Q: What chemical problem does this site on the DUF126 domain-containing protein from Gemmatimonadetes pose?

A: It is largely helical and nonpolar, with glycines among bulkier side chains and a few charged groups. A binder has to cover that uneven surface without stranding polar atoms away from water.

Q: The target's sequence is: MPCLQGRALIAGEIAAPAAVSRVGFNPFASFCDQFDGGIDTAVCGDPQNAELFGEPLTGRIVLAPFCVGSTSAGPCWERMAELGLAPAGLLLPGDVDPLTAGGLILADVWLDTPIVCVDRLGPELLDRVETGDELRVGRDGVVSW

The starting 90-residue minibinder is: SVNVEVVSVDEASEEEVEEIIEEVEEILEEVKSGEAEIVVVVVDEDGNAKVYKKEELKGKEVDIAGLISGNVSIVVAVKKANKKIWFFFN

Backbone model:
């Protein structure tokens, strides 16, 4: 089983199917119209994300090159975690951006349902992992597939 | 349902930044009096985060104005009743 070591920004142990975006992941656009809850599964609503549009996101591990969007994108992570609709994790090849980091940390501090985040994984995962593939993340920031 | 208000200061004028700093300082007084809850996240250029919660702020003076003038990004998240306010300084 191949593995990579990253930096555990938000530590946790998870295993779940991947949701792979090879373009920037915009949480505001992706979770659009789902911030009031009343559903069991959030589905990616970002029409600019051809790979993930229509794919379930709740409980999956999002793999993306980086996150994008306005300052509203940061709070989206905390809100979806509050609703029980967030992805299980977020994996990034480079450094997490401050807005995403802030949102994930707020979810971790304010809620009992953290979103696991590992960054600095390098570009290999995006070349090797497809949506639906099982990913495993350890608390030490080791990702295996 | 919780109302979330987002305030971005990325391209704010000096006057706008000063007004927001004053607002954040008023919120810090509310936190000291127990009227609000606050989390301050300071993220440096390398993505390293320092988190200041109610307990850290209670025993320490945190200079928000000094932090904003540095080479860091700051999220100030405030929870008061059923309202959440998010300030992002970059």
């Amino acid at each position: 089983m191949p593995c990579l070591q990253g930096r555990a920004l938000i530590a946790g142990e998870i295993a779940a199917p991947a949701a792979v975006s090879r373009v920037g992941f915009n949480p505001f656009a992706s979770f659009c119209d789902q911030f009031d809850g009343g559903i069991d599964t959030a589905v990616c609503g970002d029409p600019q994300n051809a790979e993930l549009f229509g794919e379930p996101l709740t409980g999956r591990i999002v793999l993306a090159p980086f996150c994008v969007g306005s300052t509203s994108a940061g709070p989206c992570w905390e809100r979806m975690a509050e609703l029980g609709l967030a992805p299980a994790g977020l994996l990034l090849p480079g450094d997490v951006d401050p807005l995403t980091a802030g949102g994930l940390i707020l979810a971790d501090v304010w809620l009992d349902t953290p979103i696991v985040c590992v960054d600095r994984l390098g570009p290999e995962l995006l070349d090797r992992v497809e949506t639906g593939d099982e990913l495993r993340v350890g608390r030490d920031g080791v990702v295996s597939w | 349902s919780v109302n979330v208000e987002v305030v971005s200061v990325d391209e704010a004028s000096e006057e706008e930044v000063e007004e927001i700093i004053e607002e954040v300082e008023e919120i810090l007084e509310e936190v000291k009096s127990g009227e609000a809850e606050i989390v301050v996240v300071v993220v440096d250029e390398d993505g390293n985060a320092k988190v200041y919660k109610k307990e850290e702020l209670k025993g320490k003076e945190v200079d928000i104005a000094g932090l904003i003038s540095g080479n860091v990004s700051i999220v100030v998240a405030v929870k008061k009743a059923n309202k959440k306010i998010w300030f992002f300084f970059n």

What kind of evidence is there?

A: Every structure and effect on binding here is computed, and none is measured.

Q: Were the binder to carry valine 43 to isoleucine, valine 75 to isoleucine and alanine 77 to glutamine, how would it fare?

A: Likely better than the start, so it becomes the template, the best design so far and the basis for comparison. Gln77 keeps alanine's contact with target Leu106 and hydrogen-bonds to target Glu78 and Trp110. Ile75 settles against target Gly102, which valine only grazes, while Ile43 stays on target Pro98. Polar pairing and fuller packing may both help, but no mutation is isolated.

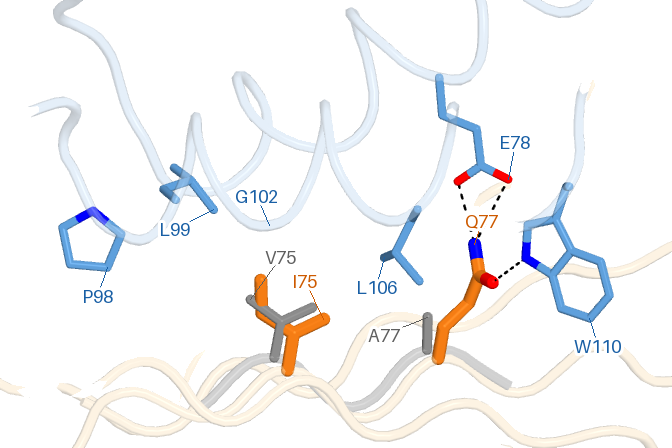
Alanine 77 to glutamine and valine 75 to isoleucine, old side chains gray and new orange, with target residues including Glu78, Gly102, Leu106 and Trp110 in blue. These views use one predicted model apiece and draw its polar contacts as dashes; the text goes by what most predictions agree on, which may be fewer bonds.

Q: Does adding glycine 70 to lysine, serine 73 to phenylalanine and lysine 84 to aspartate enhance affinity?

A: Yes, predicted affinity is enhanced, and all three join the template. Phe73 covers target Leu99 as well as serine's partner, Pro98. Position 70 makes no lasting contact either way. Asp84 gives up salt bridges to target Glu78 and Glu82 and puts a like charge near Glu78, a cost the added nonpolar packing may outweigh.

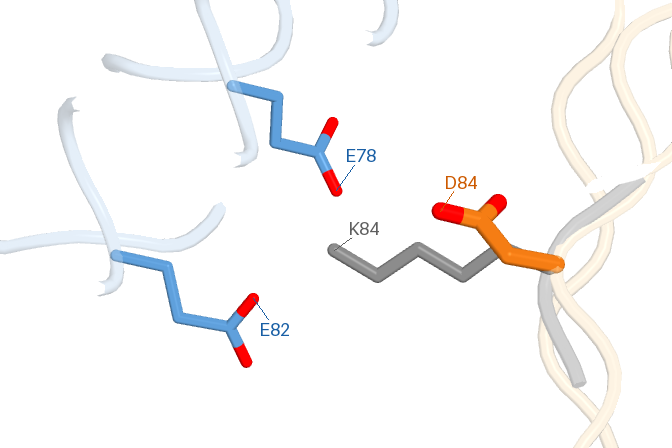
Lysine 84 to aspartate, with target Glu78 and Glu82.

Q: Suppose a trial introduces valine 2 to glutamate. What happens to binding?

A: Predicted binding stays put, as does the template. Neither side chain at this loop position engages the target.

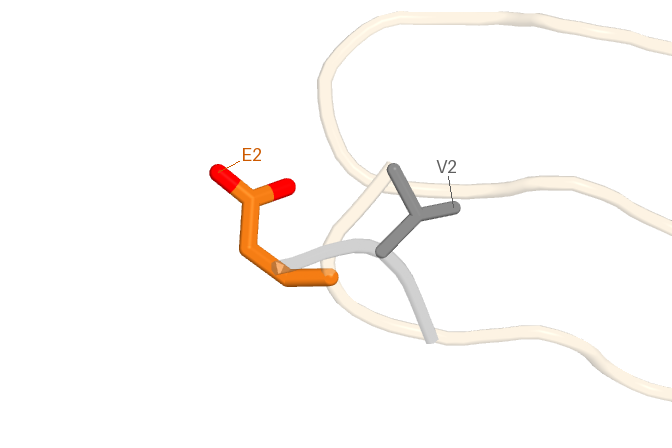
Valine 2 to glutamate, with no target residue near enough to draw.

Q: Does glycine 47 to glutamate impair binding?

A: Yes, severely, in the prediction. Gly47, in strand 3, hydrogen-bonds through its backbone to target Arg7. The variant cannot be placed reliably, so the cause is uncertain, but this spot may need glycine's small size or backbone freedom.

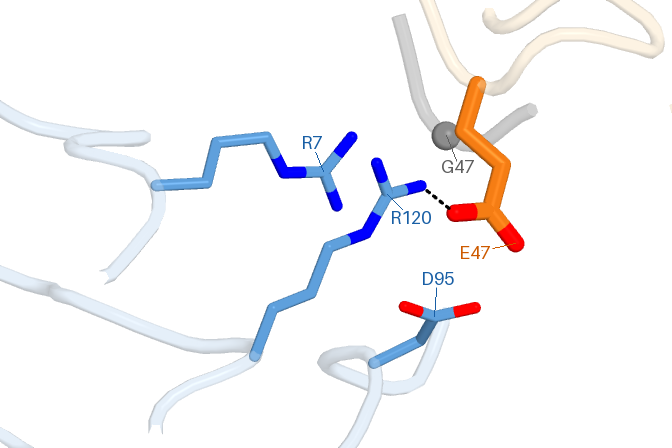
Glycine 47 to glutamate, with target Arg7, Asp95 and Arg120.

Q: How would the binder fare with valine 39 to tyrosine, valine 51 to leucine and aspartate 84 to glycine?

A: Likely far worse than the template. Val39, in strand 2, nestles against target Leu106, Val109 and Trp110, where tyrosine might not fit. Glycine could also loosen strand 5, while Val51 has little contact to lose. Without a dependable model of this complex, these remain guesses.

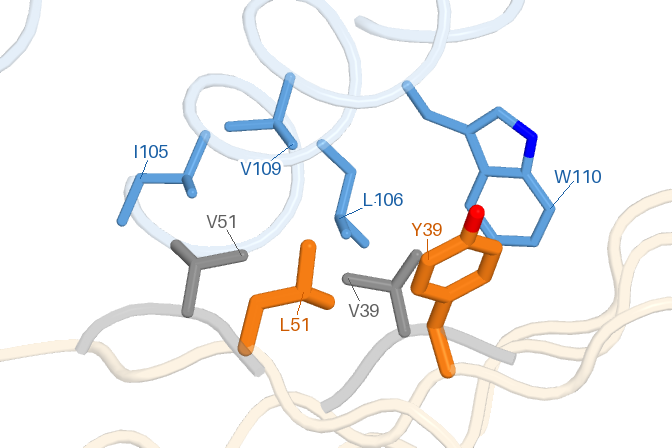
Valine 39 to tyrosine and valine 51 to leucine, with target Ile105, Leu106, Val109 and Trp110.

Q: Does the lysine 58 to leucine variant show enhanced affinity?

A: Yes, computed affinity is enhanced, and Leu58 enters the template. This position in helix 2 makes no stable contact with the target before or after, so the contacts do not explain the gain.

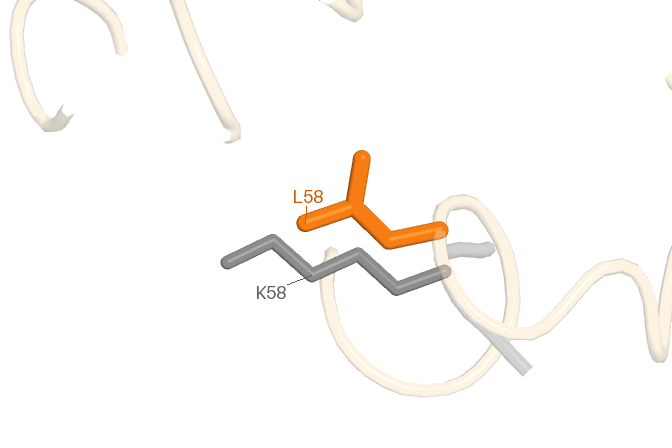
Lysine 58 to leucine, with no target residue near enough to draw.

Q: What happens to binding with valine 6 to phenylalanine, isoleucine 43 to serine and phenylalanine 73 to tryptophan?

A: It is expected to hold level, and the template stands. Phe6 rests on target Thr71 and Leu99, where valine makes little contact. Ser43 lets go of target Pro98 and Ala101, while Trp73 covers both but leaves Leu99. Gains and losses may cancel.

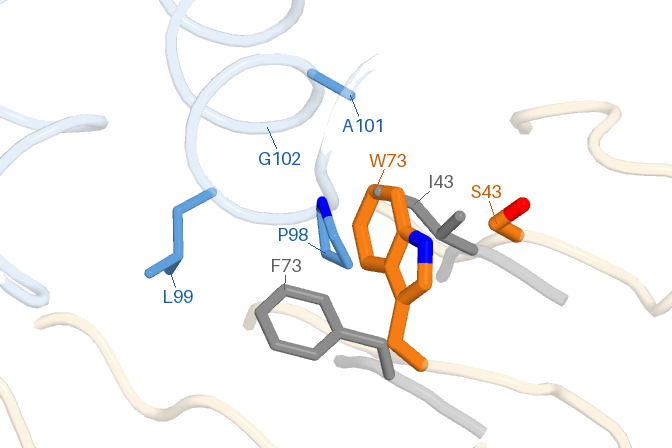
Phenylalanine 73 to tryptophan and isoleucine 43 to serine, with target Pro98, Leu99, Ala101 and Gly102.

Q: Do isoleucine 43 to leucine, alanine 49 to tryptophan and phenylalanine 73 to tryptophan impair binding?

A: No, modelled binding is left intact, though the template is unchanged. Ala49 only brushes target Ile105, whereas Trp49 spreads over target Leu9, Pro98, Ala101 and Ile105. Trp73 keeps phenylalanine's partners. However, Leu43 largely withdraws and binder Asp46 loses its backbone hydrogen bond to target Arg120, perhaps offsetting the added coverage.

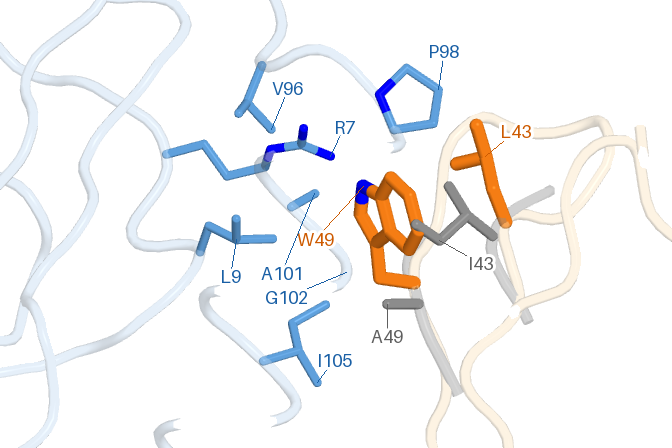
Alanine 49 to tryptophan and isoleucine 43 to leucine, with target residues including Leu9, Pro98, Ala101 and Ile105.

Q: Were the binder to carry valine 41 to leucine, aspartate 84 to threonine and tryptophan 86 to valine, how would it compare?

A: Likely far worse. Trp86, in strand 5, lies across target Gly74, Pro75, Glu78, Gly103 and Leu106, and valine holds none of them. Leu41 adds target Gly102 and Thr84 removes the like-charge pairing, so the missing ring is the main suspect, though it is not isolated here.

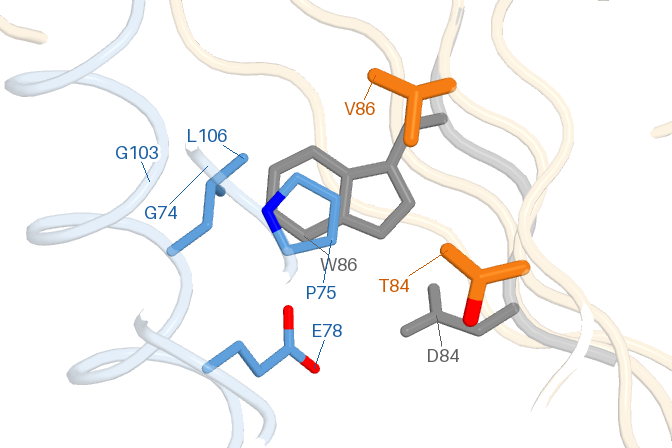
Tryptophan 86 to valine and aspartate 84 to threonine, with target Gly74, Pro75, Glu78, Gly103 and Leu106.

Q: Does valine 51 to isoleucine enhance affinity?

A: No, predicted affinity is comparable, so valine stays. In strand 3, isoleucine firms up glancing contacts with target Ile105 and Val109, and binder Lys79 gains a salt bridge to target Glu82, without evident benefit.

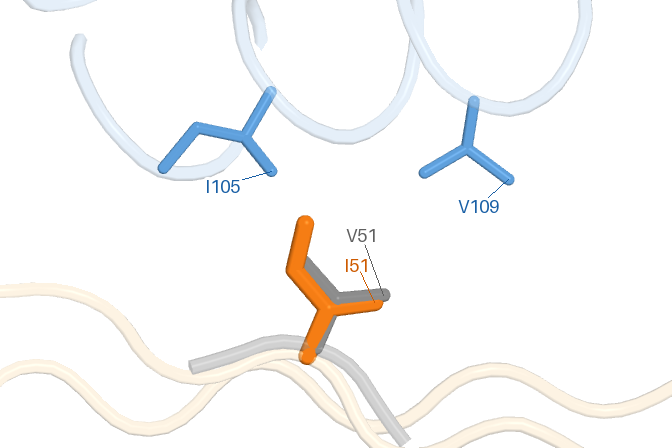
Valine 51 to isoleucine, with target Ile105 and Val109.

Q: If a trial introduces serine 8 to asparagine, what happens?

A: Computed binding stays put, and the template keeps serine. Both small polar side chains merely skim target Thr71 from strand 1.

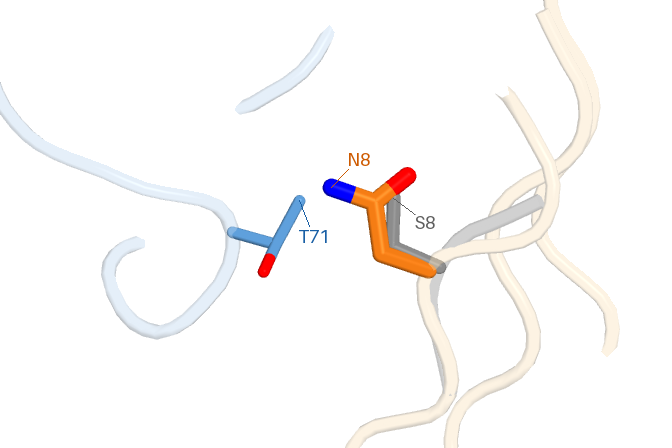
Serine 8 to asparagine, with target Thr71.

Q: Does tryptophan 86 to lysine impair binding?

A: Yes, predicted binding is greatly impaired. Lysine still touches target Pro75 and Leu106 and even forms a salt bridge with Glu78, but it leaves target Gly74 and Gly103 uncovered. Glycines expose backbone on which a broad, flat ring can lie, and a flexible charged chain seems a poor substitute.

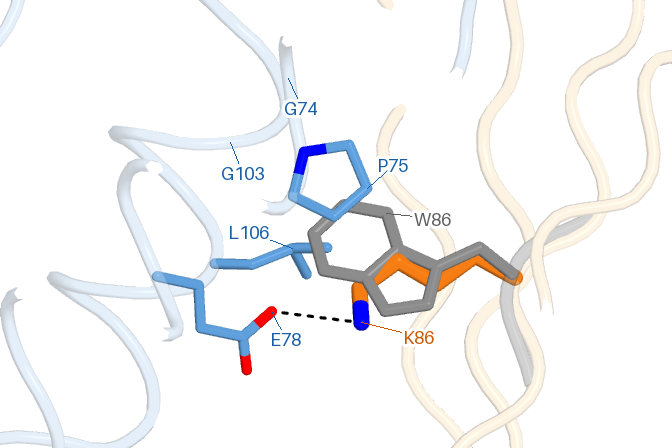
Tryptophan 86 to lysine, with target Gly74, Pro75, Glu78, Gly103 and Leu106.

Q: How would valine 51 to leucine, phenylalanine 73 to leucine and glutamine 77 to methionine fare together?

A: Likely far worse than the template, with no trustworthy bound arrangement to inspect. Methionine cannot reproduce Gln77's hydrogen bonds to target Glu78 and Trp110, and Leu73 lacks the ring that covers target Pro98 and Leu99. Either could matter, as could Leu51, which also appears in an earlier poor variant.

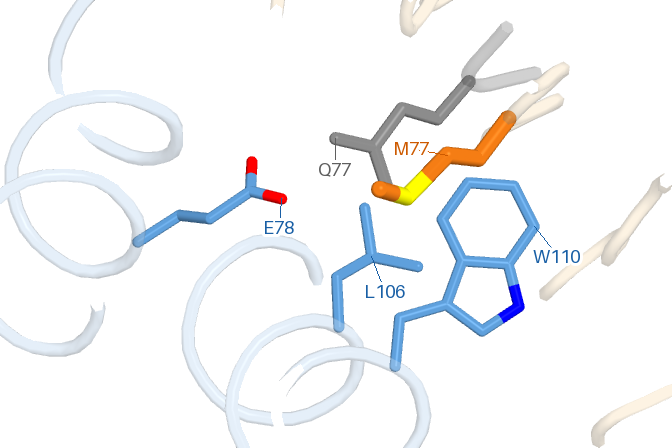
Glutamine 77 to methionine, with target Glu78, Leu106 and Trp110.

Q: Is affinity enhanced by isoleucine 43 to valine, aspartate 84 to asparagine and tryptophan 86 to methionine?

A: No, modelled affinity is sharply diminished. Of tryptophan's target partners, Met86 retains only Pro75, and Val43 loses target Ala101. Asn84 removes the like charge beside target Glu78, which apparently cannot make up for the lost packing.

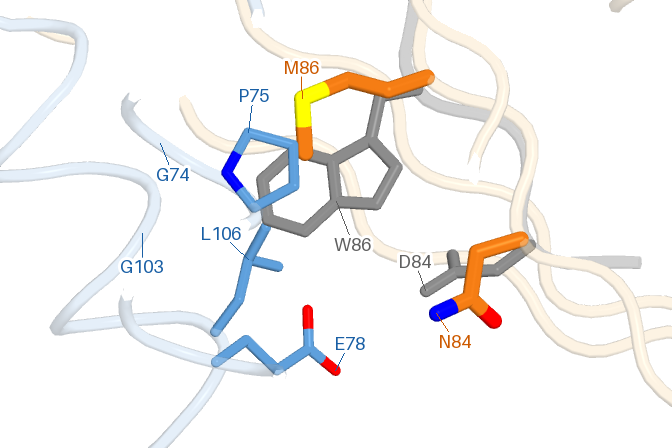
Tryptophan 86 to methionine and aspartate 84 to asparagine, with target Gly74, Pro75, Glu78, Gly103 and Leu106.

Q: What happens with glutamate 37 to isoleucine, lysine 79 to valine and tryptophan 86 to isoleucine?

A: Binding is predicted to decrease steeply. In the template, Glu37 and Lys79 lean on target Trp110, and Lys79 pairs with target Glu78. The variant's placement is too uncertain to read. Losing the ring at 86 fits the earlier pattern, but the other mutations may contribute.

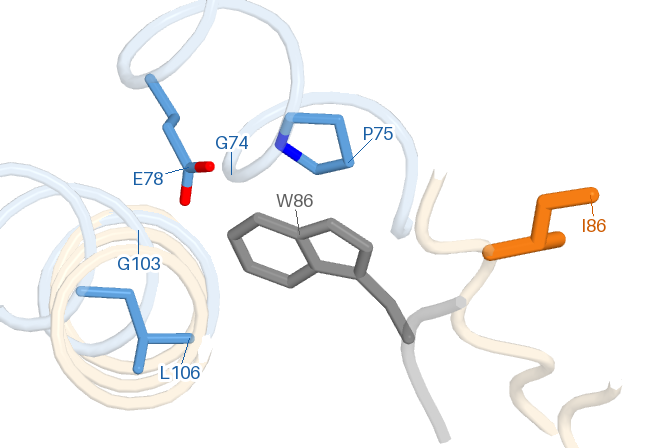
Tryptophan 86 to isoleucine, laid onto the template's pose, with target Gly74, Pro75, Glu78, Gly103 and Leu106.

Q: Do serine 8 to leucine, valine 41 to isoleucine and tryptophan 86 to methionine impair binding?

A: Yes, a large loss is predicted. Leu8 gains a hold on target Thr71, and Ile41 keeps target Ile105 and Leu106. Met86 reaches target Pro75 and Leu106 but neither glycine, and binder Val4, Val39 and Ile43 shed contacts. Again, a flexible chain seems unable to replace the ring.

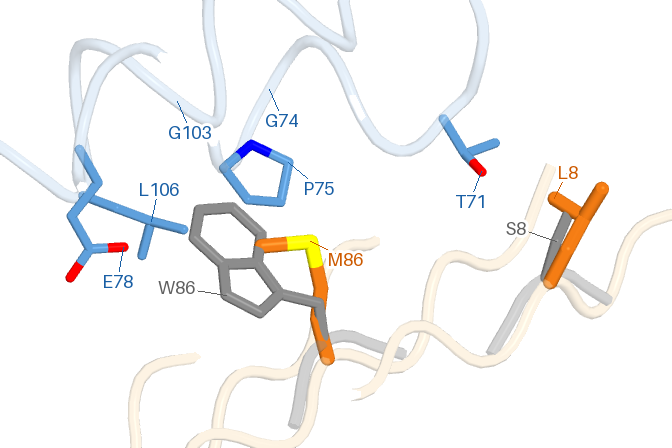
Tryptophan 86 to methionine and serine 8 to leucine, with target residues including Thr71, Gly74, Pro75, Gly103 and Leu106.

Q: Which design comes out best?

A: The template carrying Ile43, Leu58, Lys70, Phe73, Ile75, Gln77 and Asp84. It is predicted to bind far better than the start, with a confidently modelled interface.

Its sequence is: SVNVEVVSVDEASEEEVEEIIEEVEEILEEVKSGEAEIVVVVIDEDGNAKVYKKEELLGKEVDIAGLISKNVFIIVQVKKANKDIWFFFN

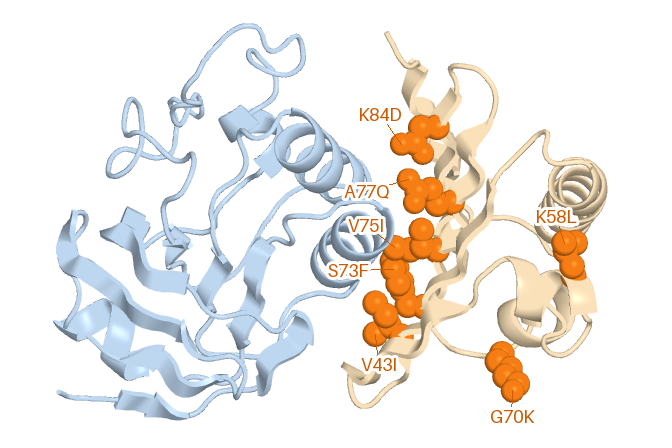
The final complex, with the target pale blue, the binder pale orange and side chains that differ from the start as orange spheres.

Q: What does this target want from a binder?

A: The predictions most clearly favor tryptophan at binder position 86, over target Gly74, Pro75 and Gly103. Every variant replacing it fares far worse. Around it, the favored design has branched nonpolar side chains at 39, 41, 43 and 75, along the target helix from Pro98 to Trp110, and aromatic rings at 73 and 88 beside target Leu99. Glutamine at 77 supplies hydrogen bonds to target Glu78 and Trp110, and lysine at 79 adds a salt bridge. These surrounding choices are less certain, since none is tested alone. Leucine at 58 is favored too, for reasons the interface does not reveal.

The predictions argue against glutamate in place of binder Gly47 and, more tentatively, against tyrosine at 39 or methionine at 77. Extra contact from positions 6, 49 or 51 brings no net gain in these variants, and a new salt bridge does not repay the loss of the ring at 86.